Student: The target is cyclic pyranopterin monophosphate synthase from Methylobacillus flagellatus.

Target sequence: MSKLTHFDAGGQAHMVDVGEKAETRRVAVAHGSIRMLPATLSIITAGDAKKGDVLGIARIAAIQGSKRTAELIPLCHPIPLTRIGVEFSIDDAVSAVHCQVTAETVGRTGVEMEALTATSIALLTIYDMCKAVDRGMTIGEIRLLEKLGGKSGHWQAGNND

Starting minibinder: DDRFEGMKIKVFGNLIDVFFKDKGVWYLFDIDLETGLVQIWSSDEGDKPTIFDISDFEIDNEEDVLRVVDVVYDLYLEAKQ

This is the structural model for those sequences.
């Protein structure tokens, strides 16, 4: 009788969580760029008055991509993200759009892959939106810029260790 | 209702993503059937979602998803004022 009550308590949900994991704030920052013809860049910048066109859709796509990282990268596990910041900048000198993603969670696992995936998906979305007028756009320089938290602490690109 | 322009629903197991545009702003509703939470992201807001608990809803089909989005979006708009 008491064993059955003990097994029935909380529908086994209680048995799944045998221990608490130490949770720390984990942050990762990733960067990438898409280069294009000047005419293509003008289309993107002229559309900023329409709010939510190319860059707005790319922001939403980046957010979705970060949340789907485990669906795409086989050894990644789902991570509940608490913050996803997406910033774009226009670079007239090299005719490019730069994307920087900041991903944050509270947990034991870093979010480098979530930031990188979000950046990649943002740039692919820009390509998809503009490909009819510029099939030659080049996505590149996708890399991790910075991470905070975890056993390795703070890391920044350009520090060779 | 014309406030759900271009709506798309994508299902990934227990996760349901709903995209739509309203008054120039794109929204993502990320519905998690396991937790009973929906996260709302917008193209013009900051880097944190607005979260609602939808555990009281039963979602078995697309019509249920549309009903949840409609109800939750009303609550979201009221909260923004």
């Amino acid at each position: 009788m008491s064993k059955l009550t003990h097994f029935d308590a909380g529908g086994q949900a209680h048995m799944v969580d045998v221990g608490e994991k130490a949770e720390t704030r984990r942050v990762a920052v990733a960067h990438g760029s898409i280069r294009m013809l000047p005419a293509t860049l003008s289309i993107i910048t002229a559309g900023d008055a329409k709010k939510g066109d190319v860059l707005g859709i790319a922001r939403i796509a980046a957010i979705q991509g970060s949340k789907r990282t485990a669906e795409l990268i086989p050894l990644c596990h789902p991570i509940p993200l608490t913050r996803i910041g997406v910033e774009f900048s226009i670079d007239d000198a090299v005719s490019a759009v730069h994307c920087q993603v900041t991903a944050e969670t509270v947990g034991r696992t870093g979010v480098e892959m979530e930031a990188l995936t979000a950046t990649s998906i943002a740039l692919l979305t820009i390509y998809d939106m503009c490909k009819a007028v510029d099939r030659g756009m080049t996505i590149g320089e996708i890399r991790l810029l910075e991470k905070l938290g975890g056993k390795s602490g703070h890391w920044q690109a350009g520090n060779n260790d | 209702d014309d406030r759900f322009e271009g709506m798309k629903i994508k299902v990934f197991g227990n996760l349901i993503d709903v995209f739509f545009k309203d008054k120039g702003v794109w929204y993502l509703f990320d519905i998690d059937l396991e937790t009973g939470l929906v996260q709302i992201w917008s193209s013009d807001e900051g880097d944190k979602p607005t979260i609602f608990d939808i555990s009281d809803f039963e979602i078995d089909n697309e019509e249920d998803v549309l009903r949840v989005v409609d109800v939750v979006y009303d609550l979201y708009l009221e909260a923004k004022q």

All structures and effects on binding described here are computed predictions, not laboratory measurements.

The first round edits the binder with Gln39Glu, Lys48Tyr and Ile51Val. Gln39 hydrogen-bonds to target Lys67, Lys48 grazes target Thr82, and Ile51 has no lasting contact. What happens?

Tutor: Predicted binding is much stronger, and this becomes the working design. Glu39 forms a salt bridge with target Lys67, and Tyr48 rests against target Arg83. Val51 lies against target Val16 and Val18, with a backbone-to-backbone hydrogen bond to Val16. Charge pairing and added packing probably help, but no single edit can take the credit.

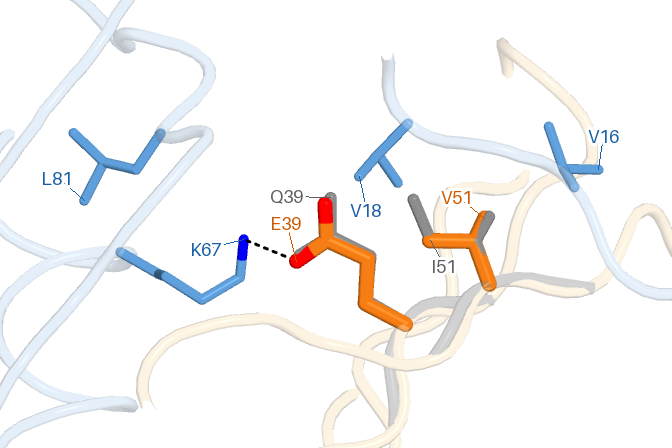
Ile51Val and Gln39Glu near target Val16, Val18 and Lys67, with the old binder overlaid on the new pose, old side chains gray, new ones orange and target residues blue. In every panel, a dashed line is a polar contact in that particular model; the text goes by what most predictions agree on, which may be fewer bonds.

Student: What about Lys21Phe with Asp56Asn? Lys21 has no regular partner, while Asp56 touches target Gln12.

Tutor: Predicted binding is about the same, so the working design stays. Phe21 meets target Lys51, which also pairs with binder Glu5. However, the binder shifts, Asn56 loses touch, and binder Val51 leaves target Val16 and Val18. The gains and losses may cancel.

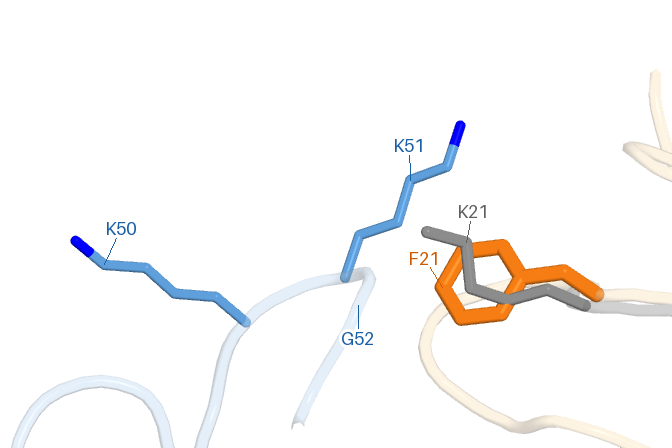
Lys21Phe beside target Lys50, Lys51 and Gly52.

Student: And Pro49Tyr with Val51Leu? Pro49 brushes target Thr82, and Val51 holds target Val16 and Val18.

Tutor: The pair is predicted to destabilize the complex greatly and is dropped. Tyr49 reaches target Val18 and Thr82, and Leu51 keeps valine's contacts, but binder Asp47 stops packing against target Ile84. Two larger side chains may crowd this patch, though the contacts hardly explain so large a loss.

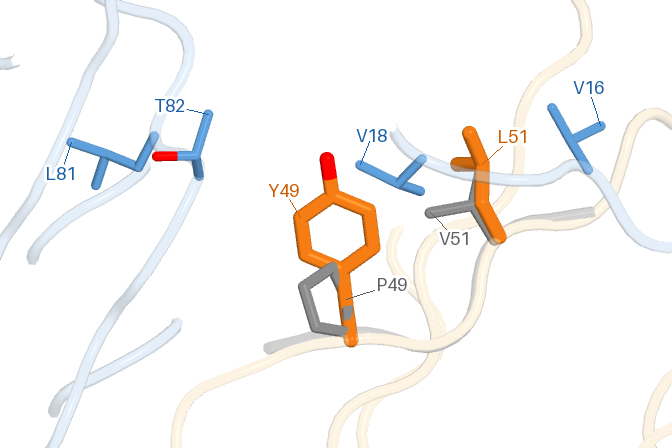
Val51Leu and Pro49Tyr with target Val16, Val18, Leu81 and Thr82.

Student: Next come Gly24Trp and Glu45Met, both in loops. Gly24 makes no consistent contact, and Glu45 has a backbone hydrogen bond to target Arg59.

Tutor: Predicted binding is weaker, so neither is kept. Trp24 leans on target Lys50 and Lys51, but Met45 only skims Arg59, and binder Asp30 loses its salt bridge to target Arg68. The new packing apparently fails to repay the lost polar bonds.

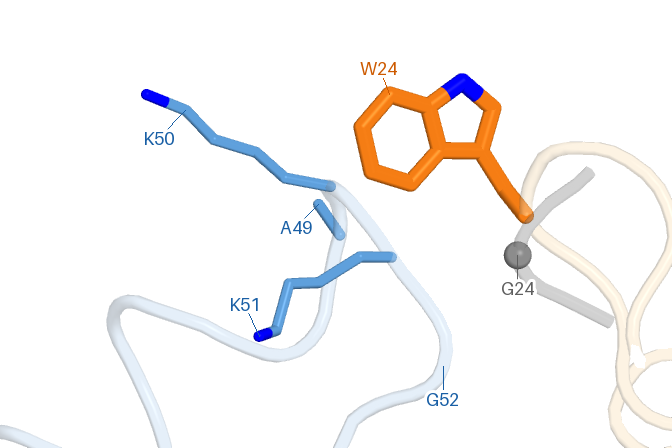
Gly24Trp alongside target Ala49, Lys50, Lys51 and Gly52.

Student: How do the strand edits Lys10Tyr and Asp30Tyr fare? Lys10 just reaches target Gln64, while Asp30 forms salt bridges with target Lys67 and Arg68.

Tutor: They are predicted to destabilize the complex and are set aside. Tyr10 finds no stable partner. Tyr30 still lies against Lys67, but both salt bridges are gone. A neutral ring is probably a poor substitute for a carboxylate beside two positive side chains.

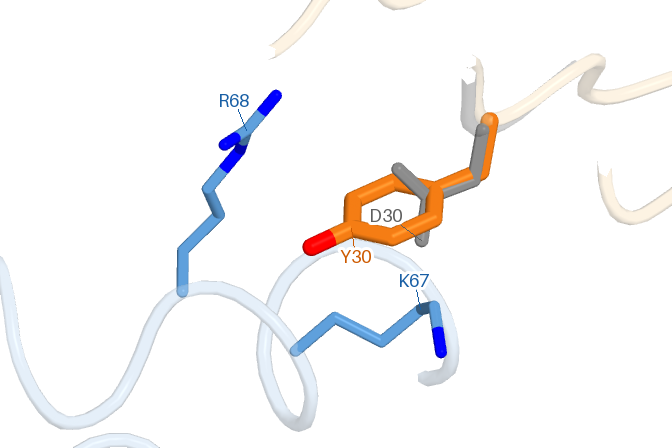
Asp30Tyr with target Lys67 and Arg68.

Student: Suppose Lys10Thr comes with Phe19Tyr. Lys10 grazes target Gln64, and Phe19, on the second strand, sits against target Ile60.

Tutor: The result is weaker predicted binding, and the working design stands. Thr10 lightly touches target Gln64 and Arg68, while Tyr19 keeps Ile60 and hydrogen-bonds to Gln64. Yet Arg68 loses its packing with binder Phe12 and its salt bridge with binder Asp30. Those losses may outweigh the new hydrogen bond.

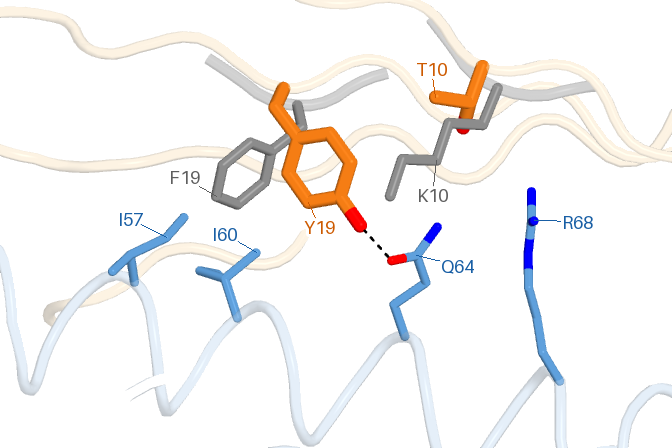
Phe19Tyr and Lys10Thr near target Ile57, Ile60, Gln64 and Arg68.

Student: What follows from Phe19Ile, Trp26Ile and Ile54Trp? The old residues contact target Ile60, Ile57 and, faintly, Ala13, respectively.

Tutor: Together they are predicted to destabilize the complex, so they are discarded. Ile19 only brushes target Ile60 and Gln64, Ile26 meets target Asp53, Ile57 and Ile60, and Trp54 has no lasting contact. The binder moves, separating its Phe12 from target Arg68 and its Val51 from target Val16. Removing two aromatic side chains may change how the strands sit on the target helix, though Trp54 could also contribute.

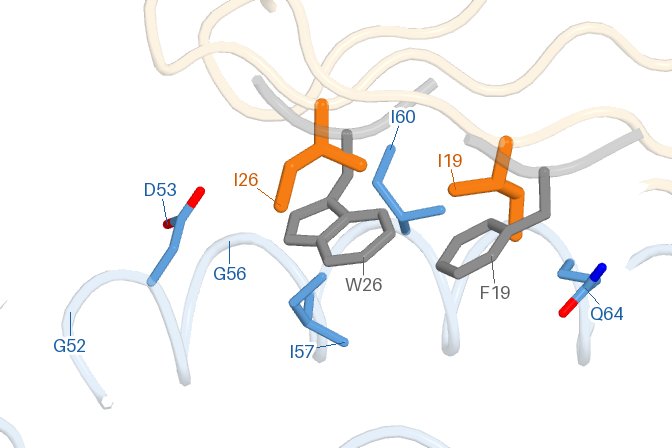
Trp26Ile and Phe19Ile with target Asp53, Ile57, Ile60 and Gln64.

Student: Then Lys10Met and Ser43Ala? Lys10 still skims target Gln64, and loop residue Ser43 nestles against target Gly56 and Ile60.

Tutor: Predicted binding is slightly stronger, and both edits enter the working design. Met10 touches Gln64 just as lightly. Ala43 keeps serine's packing and makes a backbone hydrogen bond to target Arg59, as Ser43 did in the starting design. A small nonpolar side chain plausibly suits this close, greasy spot, but its effect is not isolated.

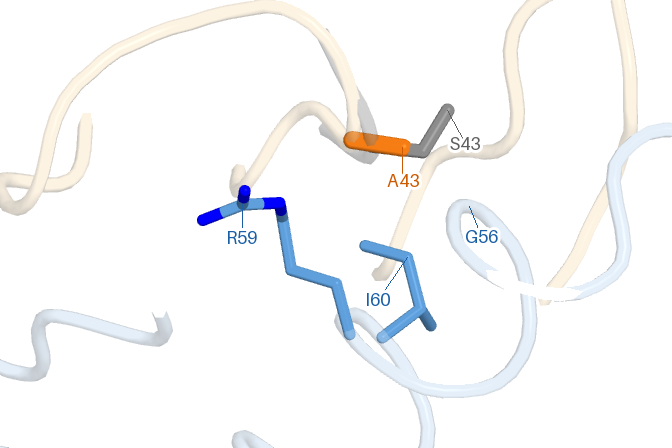
Ser43Ala beside target Gly56, Arg59 and Ile60.

Student: What of Ile54Val in a loop and Leu75Val in the binder's helix? Neither old residue now touches the target consistently.

Tutor: There is little change in predicted binding, and neither is adopted. Val54 reaches target Ala13, Val75 stays off the interface, and binder Lys21 pairs with target Asp53. These peripheral contacts seem to add little here.

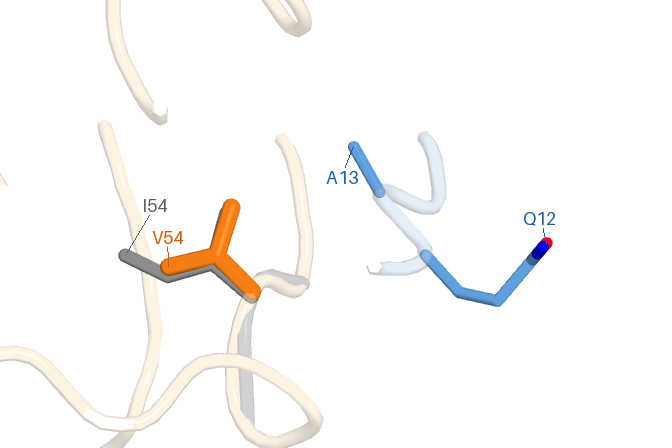
Ile54Val near target Gln12 and Ala13, with the old binder overlaid on the new pose.

Student: Consider Leu15Val, Phe20Ala and Ile40Leu. Of these strand residues, only Leu15 engages the target, at Arg68.

Tutor: Predicted binding is essentially unchanged, as is the working design. Val15 still rests on Arg68, while Ala20 and Leu40 remain outside the interface. Preserving that contact may explain the tolerance, although this says little about the binder's own stability.

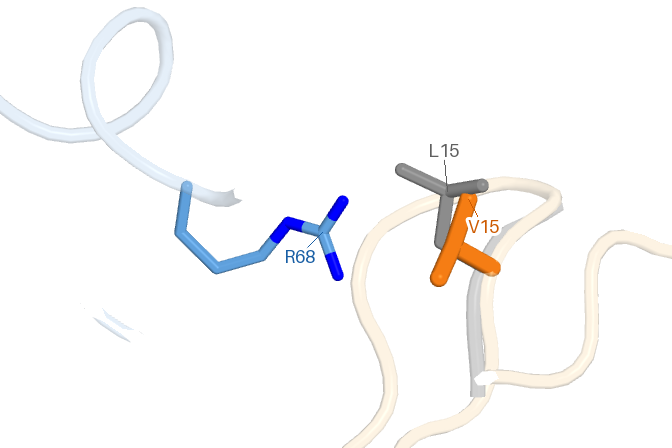
Leu15Val and target Arg68, with the old binder superimposed on the new pose.

Student: How about Trp41Ile, Asp47Val and Pro49Asn? Trp41 lies against target Ile63 and Ile84. Asp47 makes a salt bridge to target Arg83 and a backbone hydrogen bond with Ile84, and Pro49 grazes target Thr82.

Tutor: Predicted binding is far weaker, and the edits are rejected. The binder cannot be placed reliably, so no new contacts can be described. Shrinking a broad hydrophobic side chain while removing a charge pair may undo an anchor, but the edits' shares are unknown.

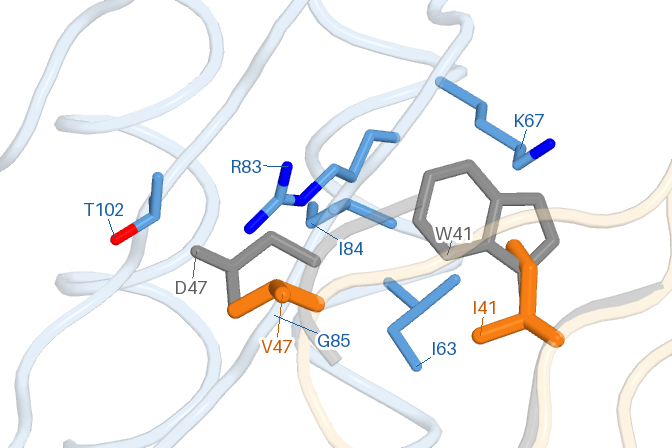
Asp47Val and Trp41Ile with target Ile63, Arg83 and Ile84, the old binder overlaid on the new pose.

Student: And Leu15Val with Glu58Thr? Leu15 contacts target Arg68, whereas loop residue Glu58 has no regular partner.

Tutor: They are predicted to leave the complex about as stable and are not carried forward. Thr58 stays unengaged, the binder shifts, Val15 only grazes Arg68, and binder Asp30 loses its salt bridge to target Lys67. Position 15 again appears to tolerate a smaller hydrophobic residue.

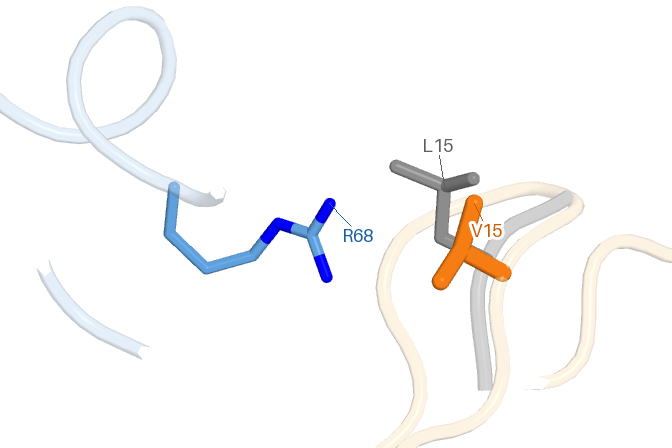
Leu15Val beside target Arg68.

Student: What do Trp41Lys and Tyr48His do? Trp41 covers target Ile63 and Ile84, and Tyr48 leans on target Arg83.

Tutor: They are predicted to destabilize the complex severely, so the working design remains. No trustworthy arrangement emerges. Lysine would bring a charge to a hydrophobic patch, and histidine offers less surface than tyrosine. Both rounds replacing Trp41 end this way, suggesting it matters, though neither changes it alone.

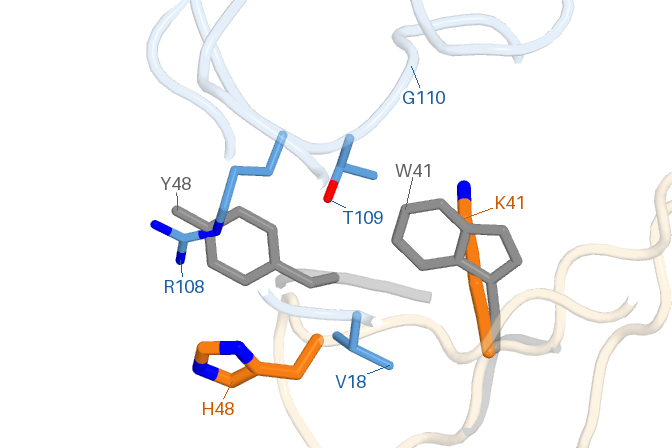
Trp41Lys and Tyr48His with target Val18, Arg108, Thr109 and Gly110, the old binder superimposed on the new pose.

Student: What about Gly6Asn with Phe19Ile? Gly6 sits in a loop without a target partner, and Phe19 now contacts target Ile60 and Gln64.

Tutor: This pair is predicted to stabilize the complex slightly and joins the working design. Asn6 makes no lasting contact, and Ile19 keeps only Ile60. Binder Met10 settles against Gln64, while target Asp53 gains a salt bridge from binder Lys21 and a hydrogen bond from binder Trp26. The smaller residue may let its neighbors approach. Phe19Ile earlier accompanied weaker predicted binding when Trp26 and Ile54 changed too, so its companions probably matter.

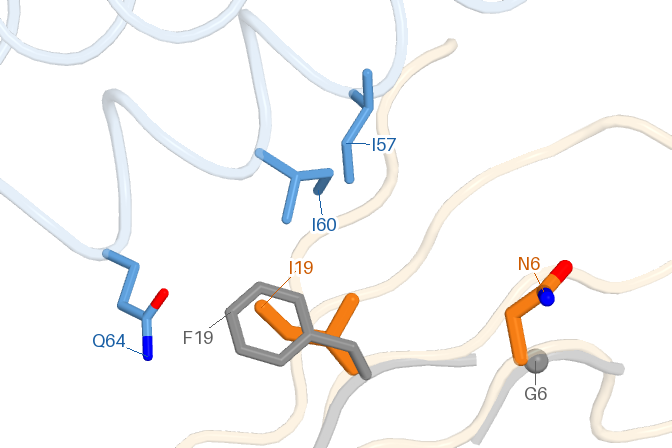
Phe19Ile and Gly6Asn, shown with target Ile57, Ile60 and Gln64.

Student: Which design is best overall?

Tutor: The one carrying Gly6Asn, Lys10Met, Phe19Ile, Gln39Glu, Ser43Ala, Lys48Tyr and Ile51Val. Its predicted binding is much stronger than the starting design's, and its interface is modelled with confidence.

Final sequence: DDRFENMKIMVFGNLIDVIFKDKGVWYLFDIDLETGLVEIWSADEGDYPTVFDISDFEIDNEEDVLRVVDVVYDLYLEAKQ

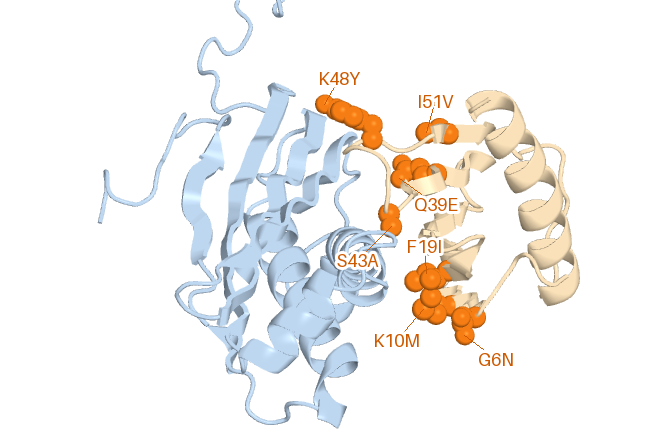
The whole final complex, with the target pale blue, the binder pale orange and side chains that differ from the start as orange spheres.

Student: So what does this target want from a binder?

Tutor: The predictions favor a hydrophobic face against the target helix bearing Gly56, Ile57, Ile60 and Ile63. The binder supplies aliphatic Ile19 and Leu28, small Ala43, and bulky Trp26 and Trp41, the latter also reaching target Ile84.

They also favor acidic residues facing the target's positive charges: binder Asp17, Asp30 and Glu39 around target Lys67 and Arg68, and binder Asp47 at target Arg83, with its backbone bonded to Ile84. Binder Phe12, Leu15 and Tyr48 add packing against those arginines. The early contacts of binder Val51 do not appear in the final interface, so their importance is uncertain.

The predictions disfavor combinations that replace Trp41, remove the charge of Asp30 or Asp47, or enlarge binder positions 49 and 51 together. Extra aromatic bulk or a new hydrogen bond tends to bring no predicted gain when established contacts are lost in exchange.